# Nanobody mutations at the surface of ribonuclease VapC

The starting design was a nanobody (VHH) seated against a mostly helical face of the bacterial ribonuclease VapC. All structures and binding effects described here were inferred by computation, not observed in experiments.

Target sequence: MTYLLDSNVCIRLINNSSLVVTNRLASLQPEDIVISTITLLELYYGAYRSIQLERNLAILQRFFSQFNIIHLDSAAAVIAGRLRAELAASGTPIGPYDVQIAAIAMANNLILVTHNTREFGRVNGLQIEDWEEES

Starting nanobody: EVQLVESGGGVVQPGGSLRLSCAASGFIVSKSLMSWVRQAPGKGPEWVSSILPVGNMKLYADSVKGRFTISRDNSKNTLYLQMNSLRPEDTALYYCARDSFNGDDDDYDVSSQGTLVTVSS

Predicted structure:
């Protein structure tokens, strides 16, 4: 069982701002967690916009070094193209980065960890967990 | 009430050492992203060092790497900065802060008032 974390979950972990997220991660091994290069893109974009650039780069470099990084490869790109066409045909498109994240998860049989379940729930065949769901 | 109180500043010769302390109340240091920041006269704030709550990871600005060591004592809820091989350019007001990483626009949400470190002959 391998989990793919989105950007918001990574931020929660860095700040220790969600006990549920932190406890779920603590129950797992590092090899059970992957982070996509799309998440790297999103968080490094934020860092390069910040007046605290040096601090943010140091935080991200160290945080990401703990986990395996997974890429949008050819297999995932084929799935991303299919998902984009399917979602457009049903009138329920999602963001272009979200399509890529979903495709990476599906190509690699990963469980996407996200609180954005409304948008990602539109993707047929995507395994999703919301670690911040209250119940 | 959240509060940070630092101590340990002073005057030291080049090549000397100082240890800064930052005692926290109202929150748990070991569960927070904590930072040391300095501000030299006439300049803006400069990030010095951070310790992450996850993995006890310690981070340093390039200007202090290899010379400064951040640490914490969880039983005393206190953050430390060991400063070795001090240089005149390390002269600044040093303060500690509880940090918040937002992924875009970040700020320190609580900070101490600061302690002056002067490195001069």
């Amino acid at each position: 069982m391998t989990y793919l974390l989105d950007s918001n979950v990574c931020i929660r972990l860095i700040n220790n701002s969600s006990l549920v997220v932190t406890n779920r991660l603590a129950s797992l091994q590092p090899e059970d967690i992957v982070i996509s290069t799309i998440t790297l893109l999103e968080l490094y974009y934020g860092a390069y916009r910040s007046i605290q650039l040096e601090r943010n780069l140091a935080i991200l470099q160290r945080f990401f070094s703990q986990f395996n990084i997974i890429h949008l490869d050819s297999a995932a790109a084929v799935i991303a193209g299919r998902l984009r066409a399917e979602l457009a045909a049903s009138g329920t498109p999602i963001g272009p980065y979200d399509v890529q994240i979903a495709a990476i998860a599906m190509a690699n049989n990963l469980i996407l960890v996200t609180h954005n379940t409304r948008e990602f729930g539109r993707v047929n065949g995507l395994q999703i967990e919301d670690w911040e769901e209250e119940s | 009430e959240v509060q940070l109180v630092e101590s340990g500043g002073g005057v030291v010769q080049p090549g000397g050492s100082l240890r800064l302390s930052c005692a926290a109340s109202g929150f748990i240091v070991s569960k927070s992203l904590m930072s040391w920041v300095r501000q030299a006269p006439g300049k803006g704030p400069e990030w010095v060092s951070s310790i992450l709550p996850v993995g006890n990871m310690k981070l340093y600005a390039d200007s202090v790497k290899g010379r400064f060591t951040i640490s914490r004592d969880n039983s005393k809820n206190t953050l430390y900065l060991q400063m070795n091989s001090l240089r005149p350019e390390d002269t600044a007001l040093y303060y500690c802060a509880r940090d918040s990483f937002n992924g875009d626009d970040d700020d320190y949400d609580v900070s101490s008032q600061g302690t002056l470190v002067t490195v001069s002959s």

Numbering is sequential along each chain and follows no antibody scheme. Binder Phe101 lay among target Ile11, Ile14, Asn56, Ile59 and Leu60, with a backbone hydrogen bond to Asn15. Binder Trp47, Leu52, Met57 and Leu59 lined the target helix from Glu54 to Gln66, and binder Asp99 formed a salt bridge with target Arg55.

## Mutant 1

The first mutation changed binder leucine 33 to threonine. The leucine had grazed target Ile14, Asn15 and Ile59. Predicted affinity was lower, so the starting design remained the baseline. Thr33 kept only a faint contact with target Asn15, suggesting that a shorter, more polar side chain served the nearby isoleucines poorly.

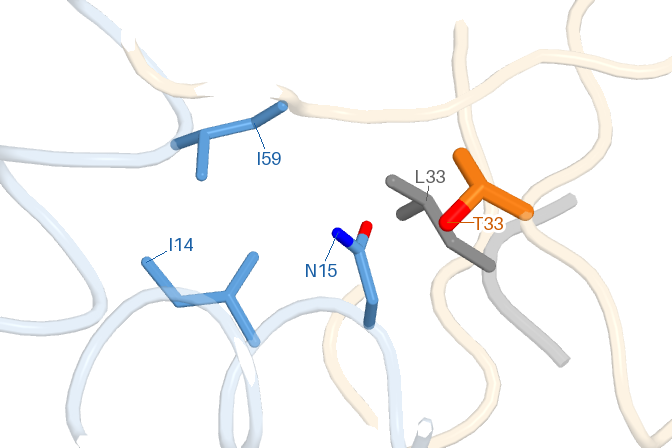
Leucine 33 (gray) to threonine (orange), with target Ile14, Asn15 and Ile59 in blue. In every panel, a dashed line is a polar contact in that particular model; the description keeps to bonds found in a majority of the models.

## Mutant 2

Binder leucine 33 was changed to tryptophan, and lysine 58 to glycine. The leucine had lightly met target Ile14, Asn15 and Ile59, while the lysine had no stable partner. The pair was predicted to be severely damaging and was dropped. Trp33 pressed against target Arg55 and Ile59, but the binder lost contacts elsewhere with target Asn16, Ala58 and Gln66. The bulky ring may have shifted the nanobody, or glycine may have loosened its backbone.

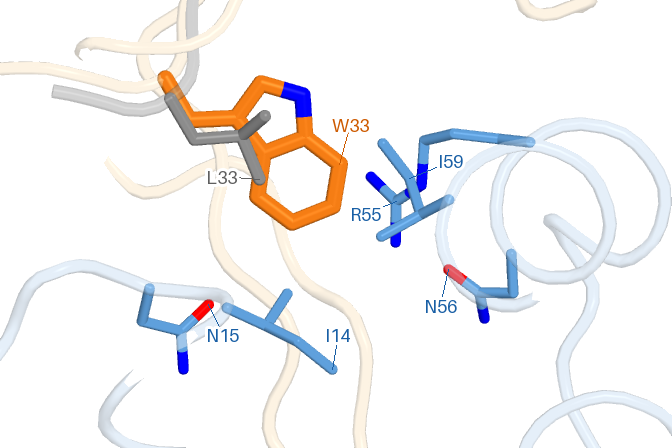
Leucine 33 to tryptophan, near target Ile14, Arg55 and Ile59.

## Mutant 3

This mutant combined binder phenylalanine 101 to isoleucine with tyrosine 108 to valine. The phenylalanine had occupied the target's Ile11–Ile14–Leu60 patch, and the tyrosine had skimmed target Gln52 and Arg55. The combination was computed to be unfavorable, and the baseline stood. Ile101 no longer reached target Ile11, and Val108 made no lasting contact. Losing either ring may have outweighed gains elsewhere, including a backbone hydrogen bond from binder Ser100 to target Arg55.

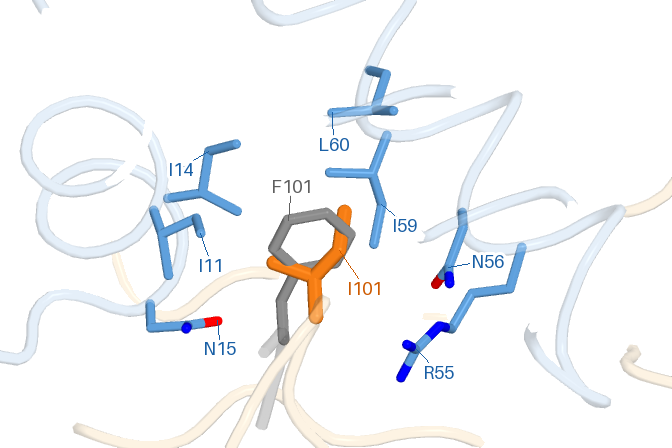
Phenylalanine 101 to isoleucine, among target Ile11, Ile14, Ile59 and Leu60.

## Mutant 4

Binder aspartate 106, marginally in touch with target Gln52 and Arg55, was changed to glutamate. The mutation was predicted to be tolerated but was not kept. Glu106 found no consistent partner, so the exchange probably preserved the charge while giving up little.

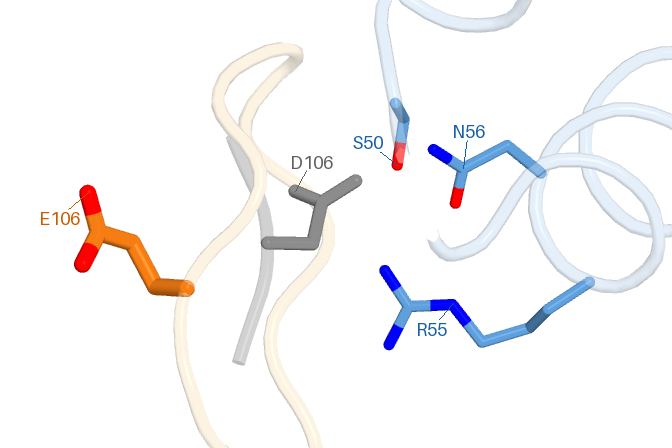
Aspartate 106 to glutamate, with target Ser50, Arg55 and Asn56.

## Mutant 5

Binder leucine 33 to tryptophan was paired with asparagine 102 to leucine. Both original residues had made only light contacts, the leucine around target Ile14 and the asparagine with target Ile11. By the model, this mutant was less likely to bind, and it was discarded. Trp33 again met target Arg55 and Ile59, Leu102 met target Gly46, and binder Met57 lost target Gln66. Both Trp33 mutants thus fared poorly, which hints at excess bulk, although neither isolated that mutation.

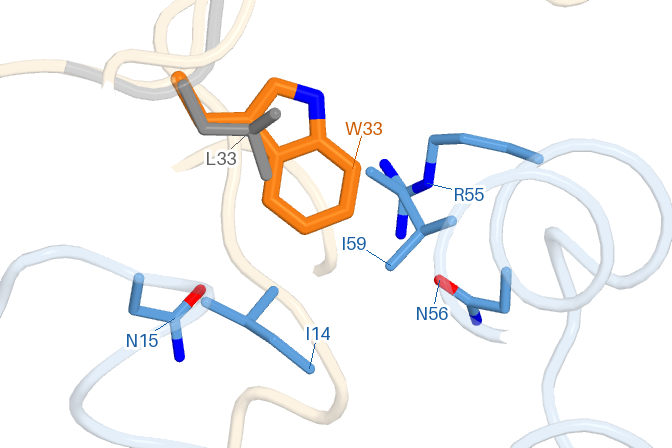
Leucine 33 to tryptophan, beside target Asn15, Arg55 and Ile59.

## Mutant 6

Binder phenylalanine 101 went to threonine, and asparagine 102 to tryptophan. The former had filled the target's hydrophobic patch, and the latter had brushed its Ile11. The pair was predicted to diminish binding and was not retained. Thr101 kept only hydrogen bonding to target Asn15, while Trp102 covered target Ile11, Leu43, Gly46, Asn56 and Leu60. The new ring apparently could not make up for the lost packing against target Ile14 and Ile59.

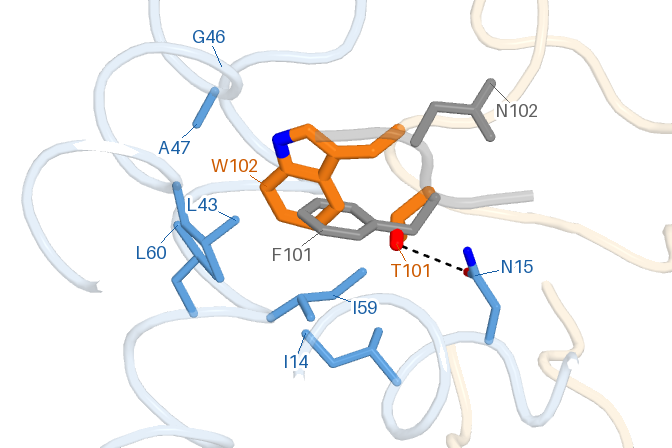
Phenylalanine 101 to threonine and asparagine 102 to tryptophan, with target Ile14, Asn15, Leu43 and Leu60.

## Mutant 7

Binder methionine 57, which rested on target Arg62 and Gln66, was changed to lysine. Predicted affinity was essentially unchanged, and methionine stayed. Lys57 still lay against target Arg62 despite their like charges, perhaps because its long, flexible chain could stand in for methionine's.

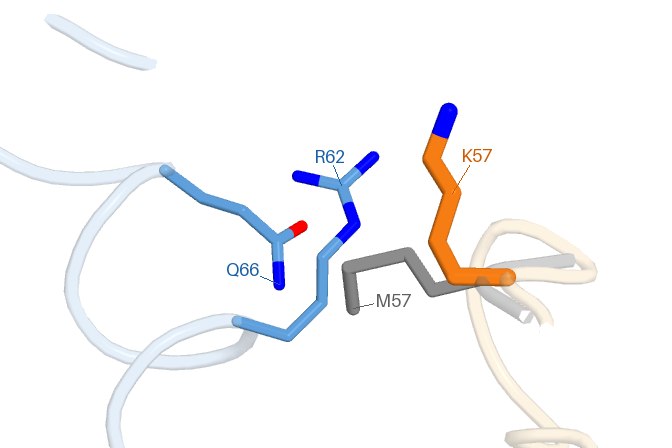
Methionine 57 to lysine, with target Arg62 and Gln66.

## Mutant 8

Binder asparagine 56, which had no persistent target contact, was changed to aspartate. The mutation was computed to be neutral, leaving the baseline in place. Asp56 was equally unengaged, which probably explains why the added charge mattered little.

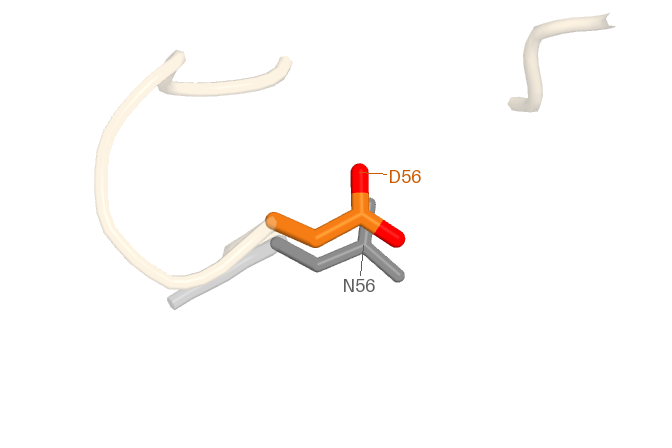
Asparagine 56 to aspartate, with no target residue close enough to draw.

## Mutant 9

Binder leucine 59 was changed to lysine. The leucine had sat against target Ala58, Ile59 and Arg62. Predicted affinity was far lower, and the mutant was rejected. No reliable binding arrangement emerged, so new contacts could not be assigned. A positive charge plausibly suited neither the nonpolar surface nor the neighboring arginine.

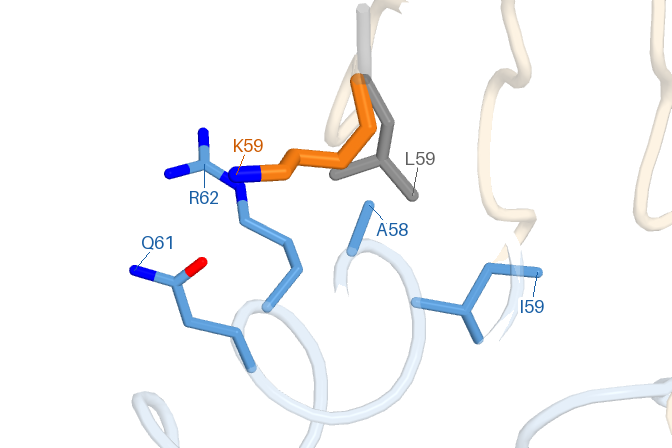
Leucine 59 to lysine, with target Ala58, Ile59 and Arg62.

## Mutant 10

Binder leucine 33 went to phenylalanine, and glycine 103 to arginine. The leucine had loosely touched target Ile14, Asn15 and Ile59, and the glycine had skirted target Ile11, Leu43, Gly46 and Ala47. The pair was predicted to be advantageous and became the baseline.

Phe33 settled against target Arg55 and Ile59, while Arg103 grazed target Asn8, Ile11 and Gly46. Binder Val54 gained packing with target Ile14 and Phe63, and binder Ser100 a backbone hydrogen bond to target Arg55, although binder Met57 lost target Gln66. Phenylalanine may have reached the same partners as tryptophan with less crowding, but neither mutation can be credited alone.

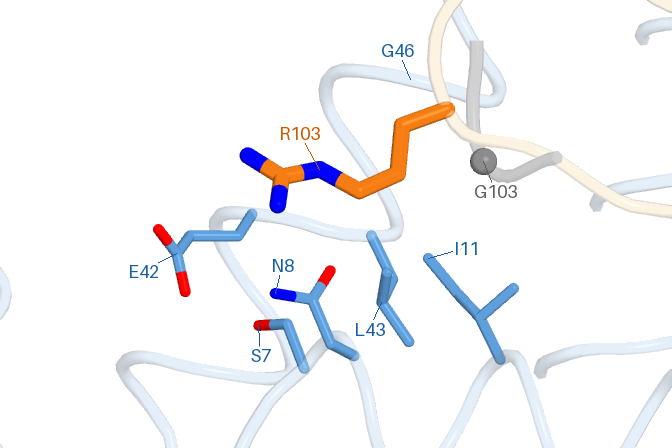
Glycine 103 to arginine, near target Asn8, Ile11, Glu42 and Gly46.

## Mutant 11

Binder glycine 55, barely within reach of target Gln66, was changed to phenylalanine. This mutation was predicted to boost binding and joined the baseline. Phe55 nestled among target Leu25, Phe63, Gln66 and Phe67, and binder Tyr108 gained a hydrogen bond to target Gln52. The ring likely helped by covering a largely hydrophobic patch that glycine had left open.

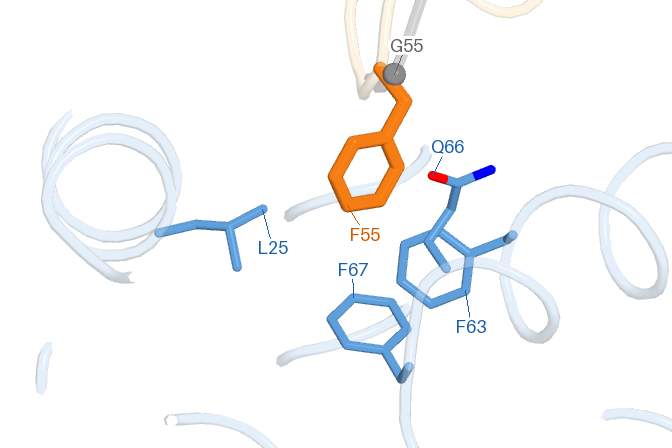
Glycine 55 to phenylalanine, with target Leu25, Phe63, Gln66 and Phe67.

## Mutant 12

Binder proline 53 to glutamine accompanied serine 100 to aspartate. The proline had leaned on target Asn16, and the serine had made a backbone hydrogen bond to target Arg55. The mutant was about as likely to bind, by the model, and was not adopted. Gln53 retained target Asn16, while Asp100 bonded to target Asn15 instead. That bond may have offset the loss of a salt bridge that binder Asp106 had by then formed with target Arg55.

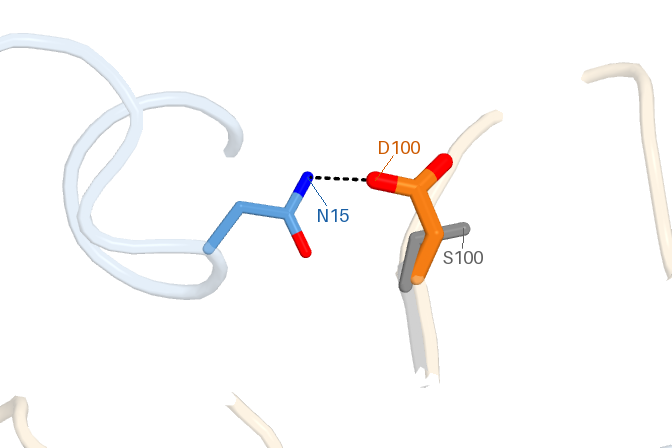
Serine 100 to aspartate, with target Asn15.

## Mutant 13

Binder leucine 52 was changed to isoleucine, and phenylalanine 101 to methionine. Both had contacted target Ile14 and Ile59, with the phenylalanine also reaching Ile11, Asn15, Asn56 and Leu60. The pair was predicted to be tolerated, and the baseline was unchanged. Both replacements kept their predecessors' partners, despite some shifts elsewhere. Methionine, unlike isoleucine at position 101, seemed long enough to span the patch to target Ile11.

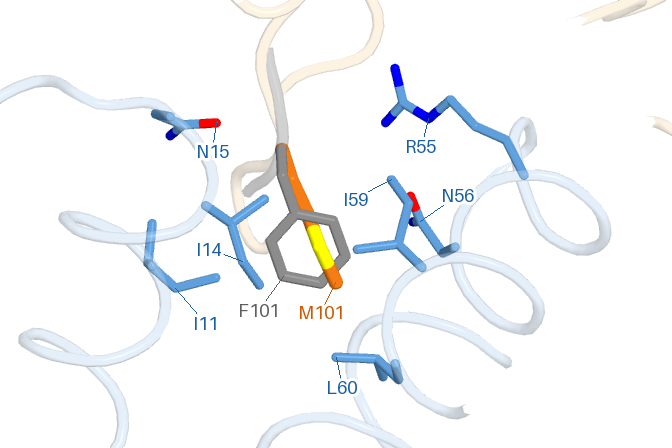
Phenylalanine 101 to methionine, among target Ile11, Ile14, Ile59 and Leu60.

## Mutant 14

Binder serine 100, joined by a backbone hydrogen bond to target Arg55, was changed to glutamate. Predicted affinity stayed level, and serine was retained. Glu100 preserved the bond, presumably because it did not depend on the side chain. Binder Arg103 lost its packing with target Ile11, and binder Asp106 its links to target Gln52 and Arg55. The contacts do not explain why this cost so little.

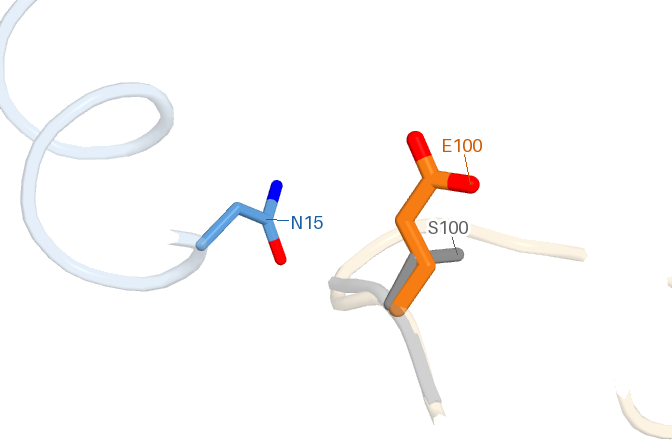
Serine 100 to glutamate, with target Asn15.

## Mutant 15

Binder valine 54 and leucine 59 were each changed to methionine. The valine had touched target Leu13, Ile14 and Phe63, and the leucine target Ala58, Ile59 and Arg62. The result was computed to be unfavorable and was set aside. Met59 kept the same partners, whereas Met54 left target Ile14 and extended to Leu25 and Phe67. Binder Phe55 lost target Phe63, suggesting competition with Met54 for one patch, though the mutations were not tested separately.

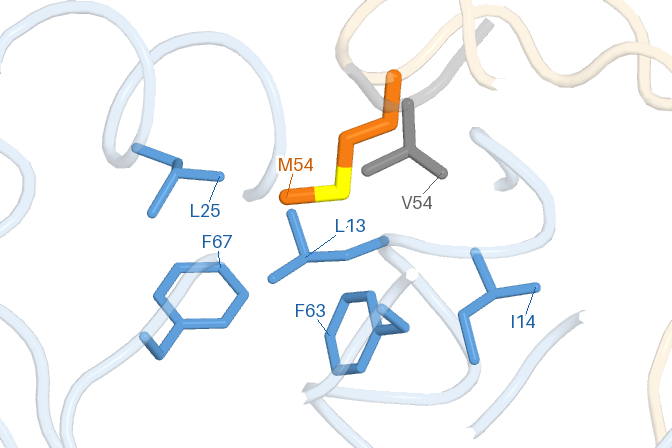
Valine 54 to methionine, with target Leu13, Ile14, Leu25, Phe63 and Phe67.

## Final design

Mutant 11 was the best overall, with far higher predicted affinity than the start and a confidently modelled interface. It carried leucine 33 to phenylalanine, glycine 55 to phenylalanine and glycine 103 to arginine.

Final nanobody: EVQLVESGGGVVQPGGSLRLSCAASGFIVSKSFMSWVRQAPGKGPEWVSSILPVFNMKLYADSVKGRFTISRDNSKNTLYLQMNSLRPEDTALYYCARDSFNRDDDDYDVSSQGTLVTVSS

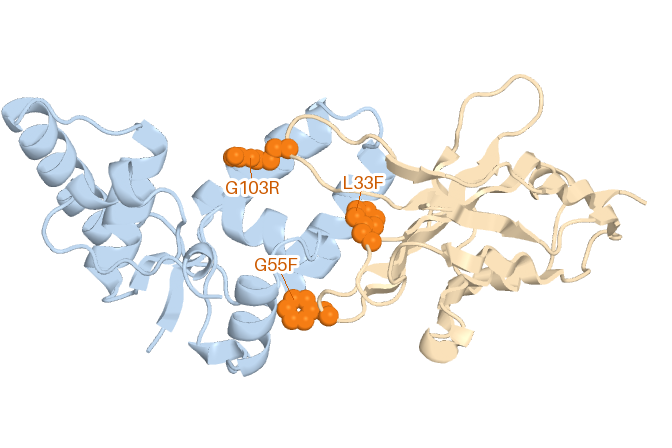
The final complex, with the target pale blue, the binder pale orange and the mutated side chains as orange spheres.

## What the predictions favor

The predictions favor hydrophobic coverage of two target patches. Around target Ile11, Ile14 and Ile59, they favor a long nonpolar side chain at binder position 101, either phenylalanine or methionine, supported by Phe33, whose benefit was seen only alongside Arg103. Around target Leu25, Phe63 and Phe67, they favor an aromatic ring at binder position 55 beside a compact Val54. Binder Trp47, Leu52 and Leu59 complete the packing, while binder Asp99 and Asp106 pair with target Arg55.

Binder positions 56, 57 and 100 accepted charged replacements without predicted gain. The predictions weigh most clearly against lysine at binder position 59, and also against threonine at 33. Less certainly, because the mutations came in pairs, they disfavor tryptophan at 33, short branched residues at 101 and a longer side chain at 54.